# Exploring an antibody interface through side-chain replacements

The target is the delta subunit of a bacterial 2-oxoacid:acceptor oxidoreductase (pyruvate/2-ketoisovalerate family).

Target (residues unprefixed): MPRPVFNGEKCKACEMCVQACPKKILELGETFNGKGYNIVRCQDEAACIGCMMCAKMCPDSVIEIHK

Starting antibody Fv (heavy chain H:, light chain L:, each numbered sequentially): VH: EVQLVESGGGLVQPGGSLRLSCAASGFTFRDYWMNWVRQAPGKGLEWVGEISRGTSPYTTHYAESVKGRFTISRDDSKNSLYLQMNSLKTEDTAVYYCARLITGYRGGGGFYMYFDPWGQGTTVTVSS VL: DIVMTQTPLSLSVTPGQPASISCKSSQSLLHGNYDNFVNWVLQKPGQSPQRLIYEVSNRASGVPDRFSGSGSGTDFTLKISRVEAEDVGVYYCMQYLGPTTFGQGTKLEIK

Predicted complex (target, then binder):
Amino acid sequence: MPRPVFNGEKCKACEMCVQACPKKILELGETFNGKGYNIVRCQDEAACIGCMMCAKMCPDSVIEIHK
Amino acid sequence: EVQLVESGGGLVQPGGSLRLSCAASGFTFRDYWMNWVRQAPGKGLEWVGEISRGTSPYTTHYAESVKGRFTISRDDSKNSLYLQMNSLKTEDTAVYYCARLITGYRGGGGFYMYFDPWGQGTTVTVSS
Amino acid sequence: DIVMTQTPLSLSVTPGQPASISCKSSQSLLHGNYDNFVNWVLQKPGQSPQRLIYEVSNRASGVPDRFSGSGSGTDFTLKISRVEAEDVGVYYCMQYLGPTTFGQGTKLEIK
């Protein structure tokens, strides 16, 4: 079952992945990284379909899709 | 002018190794996912693999036919993409292209991707 | 892997006549309400591949309006309303919902 995995320390809260997700399951969370940015999170892993659009749209390589 | 130029192709025996290079110019190389696609003589296109953008560590993905034998890497300081090919087989004989992945949004919340540009290709021949 | 199946594999057309190429996927490429993850690529004789149509029906820059794409789900079509000599080459559909795969290619020749 595919799921997004985040390297939160790389996240710059740009929200490109939030816009790219066709299931709209990504959002900025309330956790901050060491540079002060909110870290993206997945609000419903079961809805992930493994399309990798979030990973490909992220300019900072925050996201991997794990099977 | 946006340009990709492959090099490093040649004749190699089965079981051998070869390293291909793809030199990029005319764009900010580190901002793009990069791909390798190959074409066996007289045959169609076959995707080989991809590498993510940004900074190390990079995410890579490979076609099943090459997984475990081929490794994609990049050096953003040299604007260069690489394909390390090990344990080569005769079925790896092909022209190898590098290609830049373009991604974008369209209105209505959708998104799209395509390869542009493609390089001119470098020929790998695996033969006894 | 998602299999892309093209028909026909070869097409010989008199200049000025229409051409149609079918591409079928082994599973639906429609994602969300609108996104079909299908492109068309053209390889002219002696050249490297080039983008032709992206996301089913959008012509790449410089592609004449005689080219059109359509389809949804598993069935996609590329049409050329009036074939010209410069259109010769091999046409590939491809999908990017999963790991990228291409159709077998359709060779277009002039009669």
């Amino acid at each position: 079952m595919p799921r997004p995995v985040f390297n939160g320390e790389k996240c710059k809260a740009c929200e490109m992945c939030v816009q790219a997700c066709p299931k709209k399951i990504l959002e900025l969370g309330e956790t901050f990284n060491g540079k002060g940015y909110n870290i993206v999170r997945c609000q419903d892993e079961a809805a992930c379909i493994g399309c990798m659009m979030c990973a490909k749209m992220c300019p900072d390589s925050v996201i991997e899709i794990h099977k | 002018e946006v340009q990709l130029v492959e090099s490093g192709g040649g004749l190699v025996q089965p079981g051998g190794s070869l390293r291909l290079s793809c030199a990029a110019s005319g764009f900010t190389f580190r901002d793009y996912w990069m791909n390798w696609v190959r074409q066996a003589p007289g045959k169609g296109l076959e995707w080989v693999g991809e590498i993510s953008r940004g900074t190390s560590p990079y995410t890579t993905h490979y076609a099943e036919s090459v997984k475990g034998r081929f490794t994609i890497s990049r050096d953003d300081s040299k604007n260069s993409l690489y394909l390390q090919m090990n344990s080569l087989k005769t079925e790896d004989t092909a022209v190898y292209y590098c290609a830049r992945l373009i991604t974008g949004y369209r209105g209505g919340g959708g998104f799209y991707m395509y390869f542009d540009p493609w390089g001119q290709g470098t020929t790998v021949t695996v033969s006894s | 892997d998602i299999v892309m199946t093209q028909t026909p594999l070869s097409l010989s057309v008199t200049p000025g006549q229409p051409a149609s190429i079918s591409c079928k996927s082994s599973q639906s490429l429609l994602h969300g309400n609108y996104d079909n993850f299908v492109n068309w690529v053209l390889q002219k004789p002696g050249q490297s591949p080039q983008r032709l149509i992206y996301e089913v029906s959008n012509r790449a820059s410089g592609v004449p309006d005689r080219f059109s794409g359509s389809g949804s789900g598993t069935d996609f079509t590329l049409k050329i309303s009036r074939v010209e000599a410069e259109d010769v080459g091999v046409y590939y559909c491809m999908q990017y919902l999963g790991p990228t795969t291409f159709g077998q290619g359709t060779k277009l020749e002039i009669k």

All structures and binding outcomes here come from computation, not measurement.

## 1. L:Y34W and L:F37I

Q: L:Tyr34 has no lasting target contact, while L:Phe37 rests against Met53. After L:Y34W and L:F37I, how well does the antibody bind?

A: Better, by prediction, so this mutant becomes the reference on which we build. The pose shifts, and L:Trp34 hydrogen-bonds to Ala20's backbone while covering Ala20, Met53 and Met57. L:Ile37 only grazes Met53. Tryptophan's broad ring plausibly suits this hydrophobic patch, though either replacement could contribute.

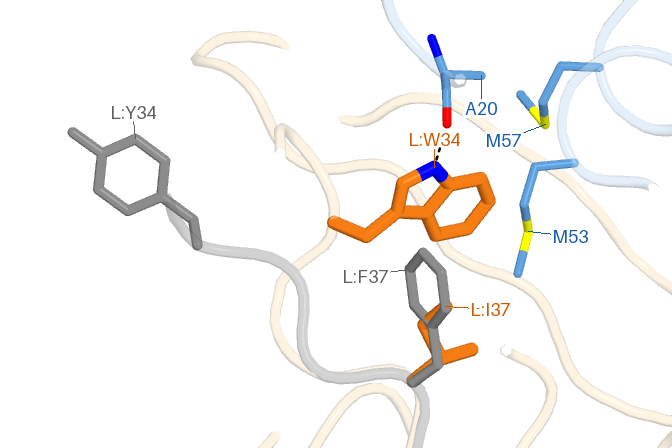
L:Y34W and L:F37I beside Ala20, Met53 and Met57, with old side chains gray, new ones orange and target residues blue. These views use one predicted model apiece and draw its polar contacts as dashes; the discussion ignores those that don't recur across predictions.

## 2. H:P57Y and H:Y58M

Q: H:Pro57 brushes Glu64, and H:Tyr58 has no regular target partner. What's the likely effect of H:P57Y with H:Y58M?

A: No real change is predicted, so the reference stays. H:Tyr57 reaches Ile65, His66 and Lys67's backbone, while H:Met58 remains unengaged. L:Trp34 loses both methionines, perhaps cancelling the gain.

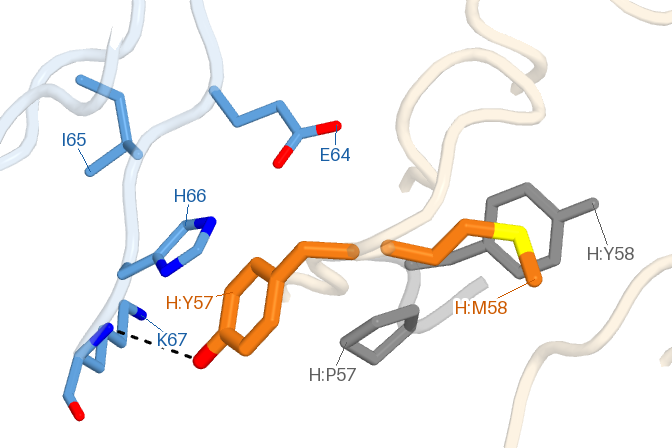
H:P57Y and H:Y58M near Glu64, Ile65, His66 and Lys67.

## 3. H:M113S and L:W34Y

Q: H:Met113 lies against Lys56, and L:Trp34 covers Ala20, Met53 and Met57. Do H:M113S and L:W34Y strengthen or weaken the complex?

A: They weaken it in the model. H:Ser113 makes no lasting contact, and L:Tyr34 keeps only Ala20. Both smaller side chains probably bury less hydrophobic surface.

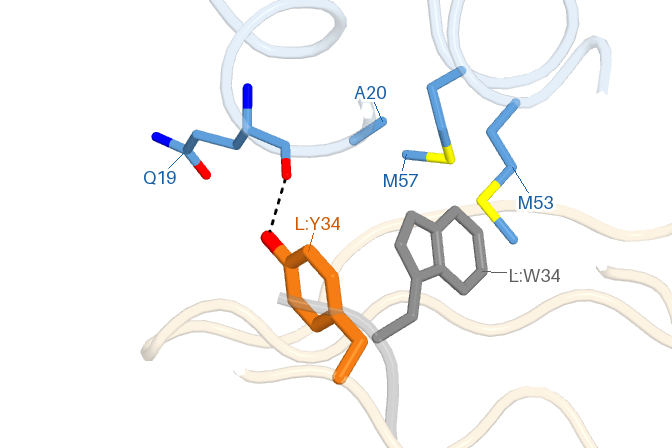
L:W34Y with Gln19, Ala20, Met53 and Met57.

## 4. L:N33V and L:L97Y

Q: L:Asn33 hydrogen-bonds to Gln19's backbone, and L:Leu97 touches Ile49. How does binding fare after L:N33V and L:L97Y?

A: It is predicted to improve, making this the new reference. L:Val33 sits against Ala20, while L:Tyr97 spans Pro22, Ile49, Cys51 and Met53. An aromatic ring seems to fill this nonpolar surface better than leucine, although the replacements are not tested separately.

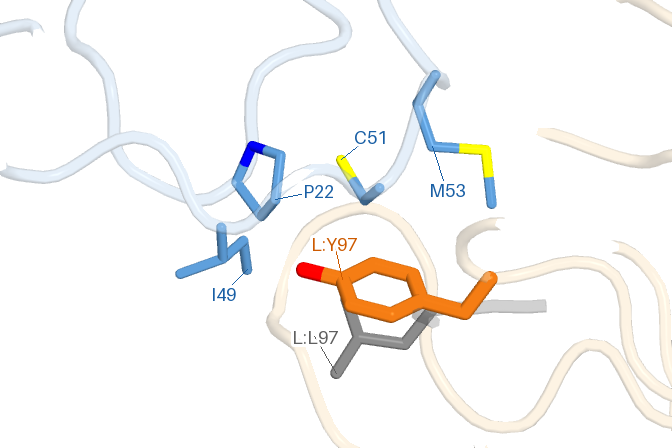
L:L97Y among Pro22, Ile49, Cys51 and Met53.

## 5. H:R53L and L:W34F

Q: H:Arg53 touches Pro59 and hydrogen-bonds to the backbone of Met57 and Cys58, as L:Trp34 does to Ala20's. What should H:R53L with L:W34F do?

A: Expect a loss in binding. H:Leu53 and L:Phe34 preserve the packing but lose those hydrogen bonds. Neither side chain has a donor for the target's carbonyls, a likely cause.

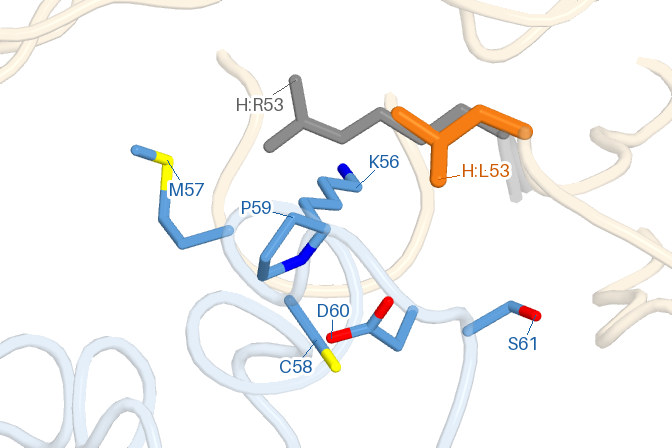
H:R53L beside the target stretch from Lys56 to Ser61.

## 6. H:G54A and H:F111S

Q: H:Gly54 skims Pro59, Asp60 and Ser61, while H:Phe111 presses against Gln19, Ala20 and Met57. Is the complex stronger or weaker with H:G54A and H:F111S?

A: Far weaker, as computed. H:Ala54 just reaches Ser61, and H:Ser111 hardly meets Met57. Removing the ring probably uncovers the hydrophobic patch, and losing glycine may also strain its loop.

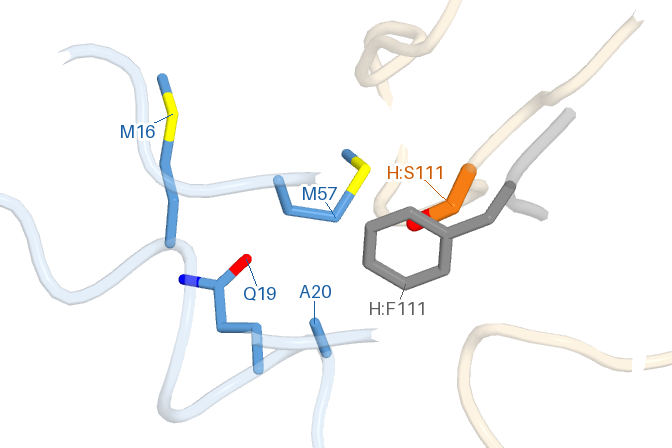
H:F111S near Met16, Gln19, Ala20 and Met57.

## 7. H:R53W and H:T59W

Q: H:Arg53 bonds to the Met57 and Cys58 backbone. H:Thr59 contacts Ser61, Ile63 and Glu64, bonding to Ile63's backbone. After H:R53W and H:T59W, how well does the antibody bind?

A: Much less well, by prediction. H:Trp53 meets Pro59, Asp60 and Ser61, and H:Trp59 lies against Ile63 and Glu64, but the original hydrogen bonds disappear. Bulk appears a poor substitute for them.

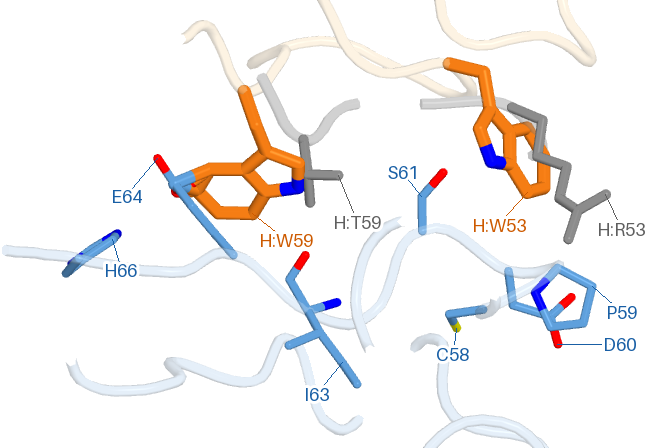
H:R53W and H:T59W with Cys58 through Ser61, Ile63, Glu64 and His66.

## 8. H:F111Y and L:Y96W

Q: H:Phe111 touches Gln19, Ala20 and Met57, and L:Tyr96's backbone hydrogen-bonds to Lys56. What's the likely effect of H:F111Y with L:Y96W?

A: A predicted loss in binding. H:Tyr111 retains only Met57, and L:Trp96 gives up the hydrogen bond. The added hydroxyl and the larger ring may each fit awkwardly.

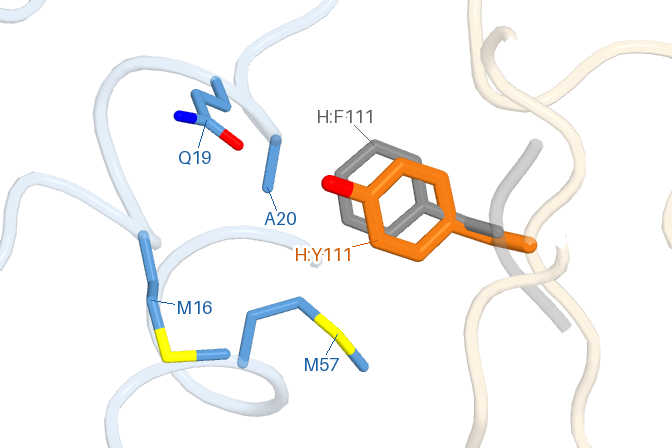
H:F111Y beside Met16, Gln19, Ala20 and Met57.

## 9. H:R53P and H:I102V

Q: H:Arg53 engages Met57, Cys58 and Pro59, whereas H:Ile102 has no consistent target contact. Do H:R53P and H:I102V strengthen or weaken the complex?

A: The modelled complex weakens. H:Pro53 keeps Pro59 and bonds to Ser61 through its backbone, while H:Val102 stays uninvolved. Proline cannot donate arginine's hydrogen bonds, which probably matters most.

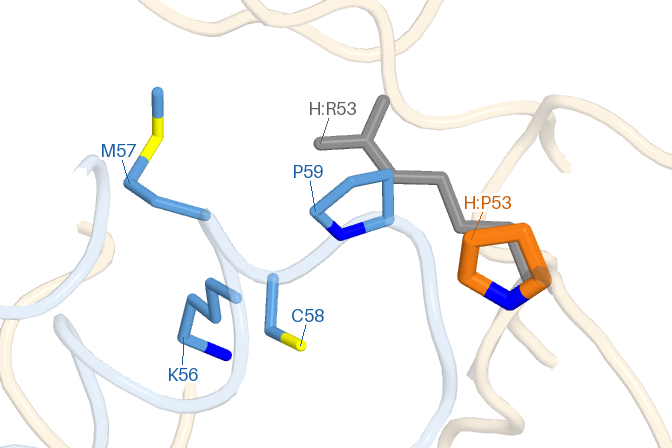
H:R53P with Lys56, Met57, Cys58 and Pro59.

## 10. H:T55I and H:T103Y

Q: H:Thr55 hydrogen-bonds to Lys10 and Ser61, and H:Thr103 leans on Met57. How does binding fare after H:T55I and H:T103Y?

A: Predicted binding falls sharply. H:Tyr103 adds a bond to Lys56's backbone, but H:Ile55 merely brushes threonine's partners, and H:Arg53 releases Met57 and Cys58. Losing the H:Thr55 hydroxyl may unsettle this polar network.

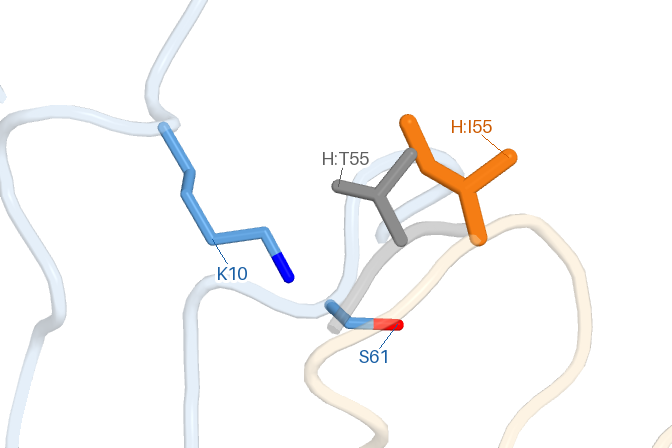
H:T55I near Lys10 and Ser61.

## 11. L:W34Y and L:Y97L

Q: L:Trp34 covers Ala20, Met53 and Met57, and L:Tyr97 spans Pro22, Ile49, Cys51 and Met53. What follows from restoring the starting residues with L:W34Y and L:Y97L?

A: A computed loss in binding. L:Tyr34 holds Ala20 and Met53 but misses Met57, and L:Leu97 reaches only Ile49. Reduced hydrophobic coverage is the likely reason.

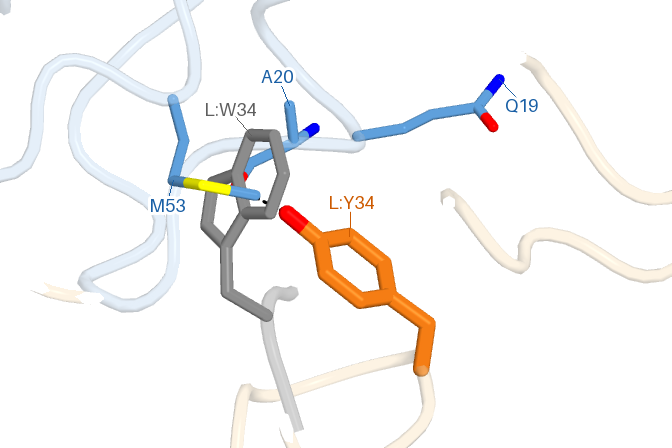
L:W34Y beside Gln19, Ala20 and Met53.

## 12. H:T55I and L:Y96F

Q: H:Thr55 bonds to Lys10 and Ser61, and L:Tyr96's backbone to Lys56. Do H:T55I and L:Y96F tighten or loosen the complex?

A: They are expected to loosen it. Those bonds vanish, leaving H:Ile55 grazing Glu64 and L:Phe96 grazing Met53. Isoleucine again seems ill-suited to this polar site, though L:Y96F may share responsibility.

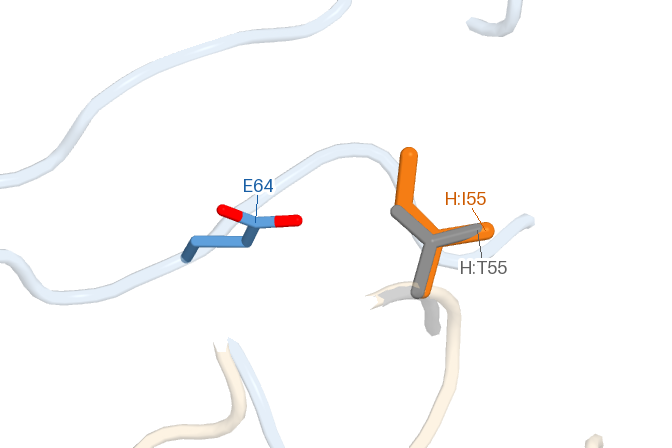
H:T55I with Glu64.

## 13. H:P57L and L:Y96E

Q: In the current reference, H:Pro57's backbone hydrogen-bonds to Lys10, and L:Tyr96's to Lys56. After H:P57L and L:Y96E, how well does the antibody bind?

A: Less well, according to the prediction. H:Leu57 settles against Glu64, L:Glu96 scarcely reaches Met53, and both bonds go. The original side chains may help by positioning their backbones.

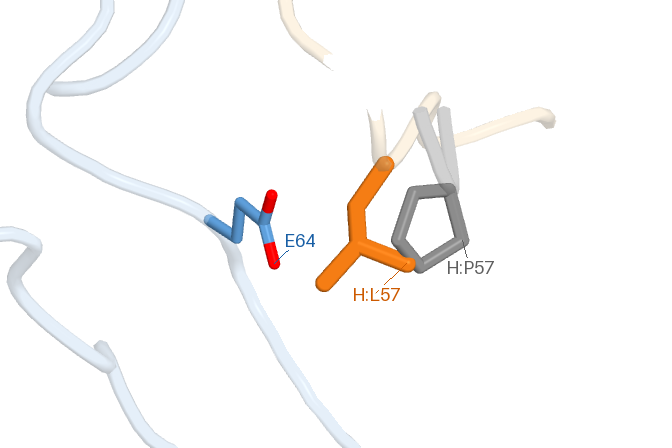
H:P57L near Glu64.

## 14. H:Y105R and L:Y97F

Q: H:Tyr105 skims Met16 and Gln19, while L:Tyr97 contacts Pro22, Ile49, Cys51 and Met53. What's the likely effect of H:Y105R with L:Y97F?

A: A predicted gain, and this mutant becomes the reference. H:Arg105 lies along Met16 and hydrogen-bonds to Gln19. L:Phe97 keeps tyrosine's partners, suggesting the hydroxyl is dispensable, though L:Tyr96 loses its Lys56 bond. Arginine's long stem and polar tip plausibly suit this mixed surface, but its contribution is not isolated.

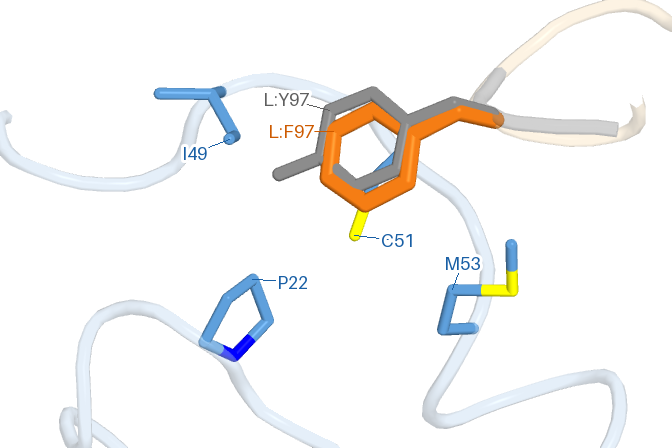
L:Y97F among Pro22, Ile49, Cys51 and Met53.

## 15. H:P57Y and L:V33N

Q: H:Pro57's backbone bonds to Lys10, and L:Val33 touches Ala20. Do H:P57Y and L:V33N strengthen or weaken the complex?

A: They weaken it greatly in the model. L:Asn33 regains Gln19's backbone, but H:Tyr57 trades the Lys10 bond for contact with Glu64. Proline had no such bond to lose in mutant 2, which may explain the earlier tolerance.

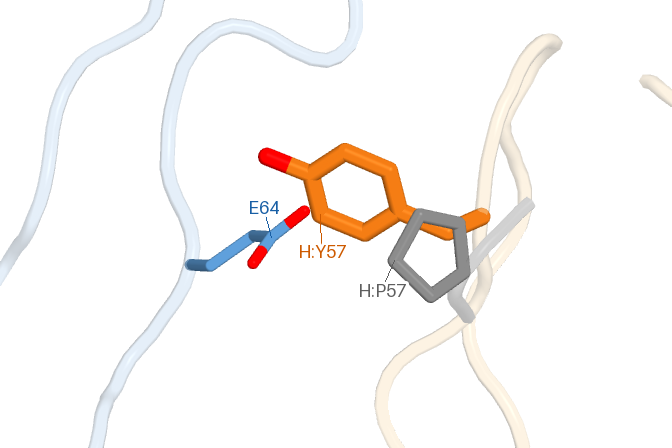
H:P57Y beside Glu64.

## 16. H:P57Y and L:Y96F

Q: H:Pro57 bonds to Lys10, while L:Tyr96 now only brushes Cys51, Met53 and Lys56. How does binding fare after H:P57Y and L:Y96F?

A: Far worse, by prediction. H:Tyr57 hardly meets Glu64, and L:Phe96 skims Met53. H:Trp33 and H:Arg53 lose their respective bonds to the Lys56 and Met57 backbone, suggesting a disturbance beyond the replaced residues.

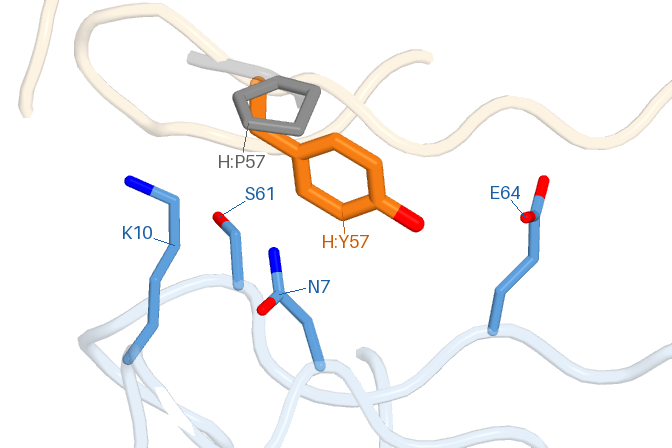
H:P57Y with Asn7, Lys10, Ser61 and Glu64.

## 17. H:P57Y and L:G32S

Q: H:Pro57 bonds to Lys10, and L:Gly32 has no stable target contact. What should H:P57Y with L:G32S do?

A: Expect a large loss in binding. H:Tyr57 touches Lys10 without the hydrogen bond, and L:Ser32 grazes Pro22 and Lys24. As the replacement common to mutants 15 to 17, H:P57Y is the likeliest cause, perhaps because rigid proline holds the loop in shape.

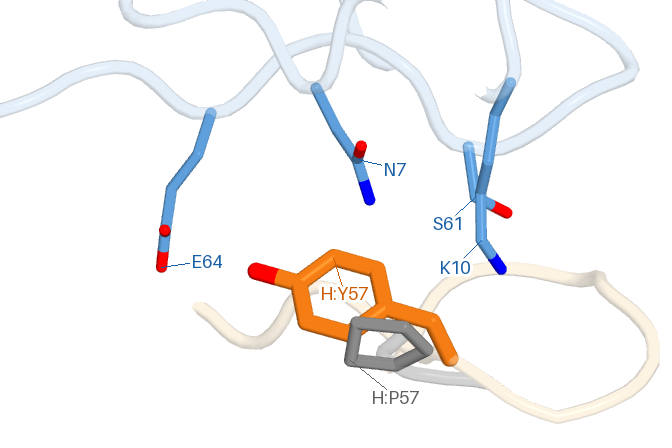
H:P57Y near Asn7, Lys10, Ser61 and Glu64.

## What this target wants

Mutant 14 is the best overall, differing from the start by H:Y105R, L:N33V, L:Y34W, L:F37I and L:L97F. Its predicted binding is far better than the starting antibody's, with moderate confidence in the modelled interface.

Final design: VH: EVQLVESGGGLVQPGGSLRLSCAASGFTFRDYWMNWVRQAPGKGLEWVGEISRGTSPYTTHYAESVKGRFTISRDDSKNSLYLQMNSLKTEDTAVYYCARLITGRRGGGGFYMYFDPWGQGTTVTVSS VL: DIVMTQTPLSLSVTPGQPASISCKSSQSLLHGVWDNIVNWVLQKPGQSPQRLIYEVSNRASGVPDRFSGSGSGTDFTLKISRVEAEDVGVYYCMQYFGPTTFGQGTKLEIK

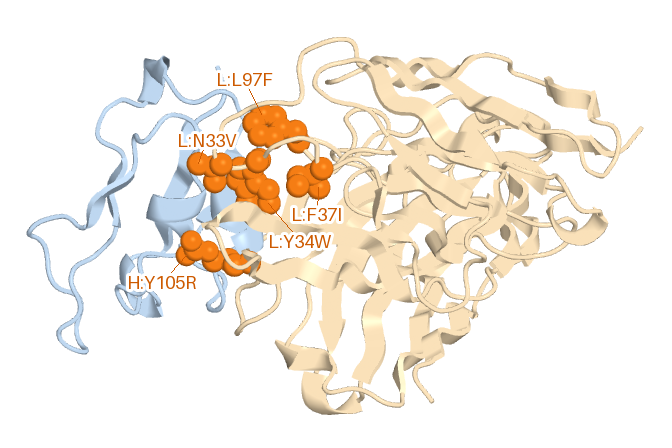
The final complex, with the target pale blue, the antibody pale orange and side chains that differ from the start as orange spheres.

The predictions favor aromatic cover for the hydrophobic surface around Ala20, Ile49, Met53 and Met57: tryptophan at L:34, phenylalanine or tyrosine at L:97, and phenylalanine at H:111. L:Val33 and H:Met113 add nonpolar packing.

Elsewhere they favor well-placed polar groups. H:Arg53 donates hydrogen bonds to the target backbone, H:Arg105 reaches Gln19, and H:Glu50 forms a salt bridge with Lys56, against which H:Trp33 also rests. H:Thr55, H:Pro57 and H:Thr59 link their loop to Lys10, Ser61 and Ile63.

With the caveat that all replacements come in pairs, the predictions argue against shrinking L:Trp34, H:Phe111 or H:Met113, putting hydrophobic side chains at H:53, H:55 or H:59, or replacing H:Pro57 once it engages Lys10. Every mutant that alters L:Tyr96 or H:Phe111 also fares worse, even with another aromatic residue there.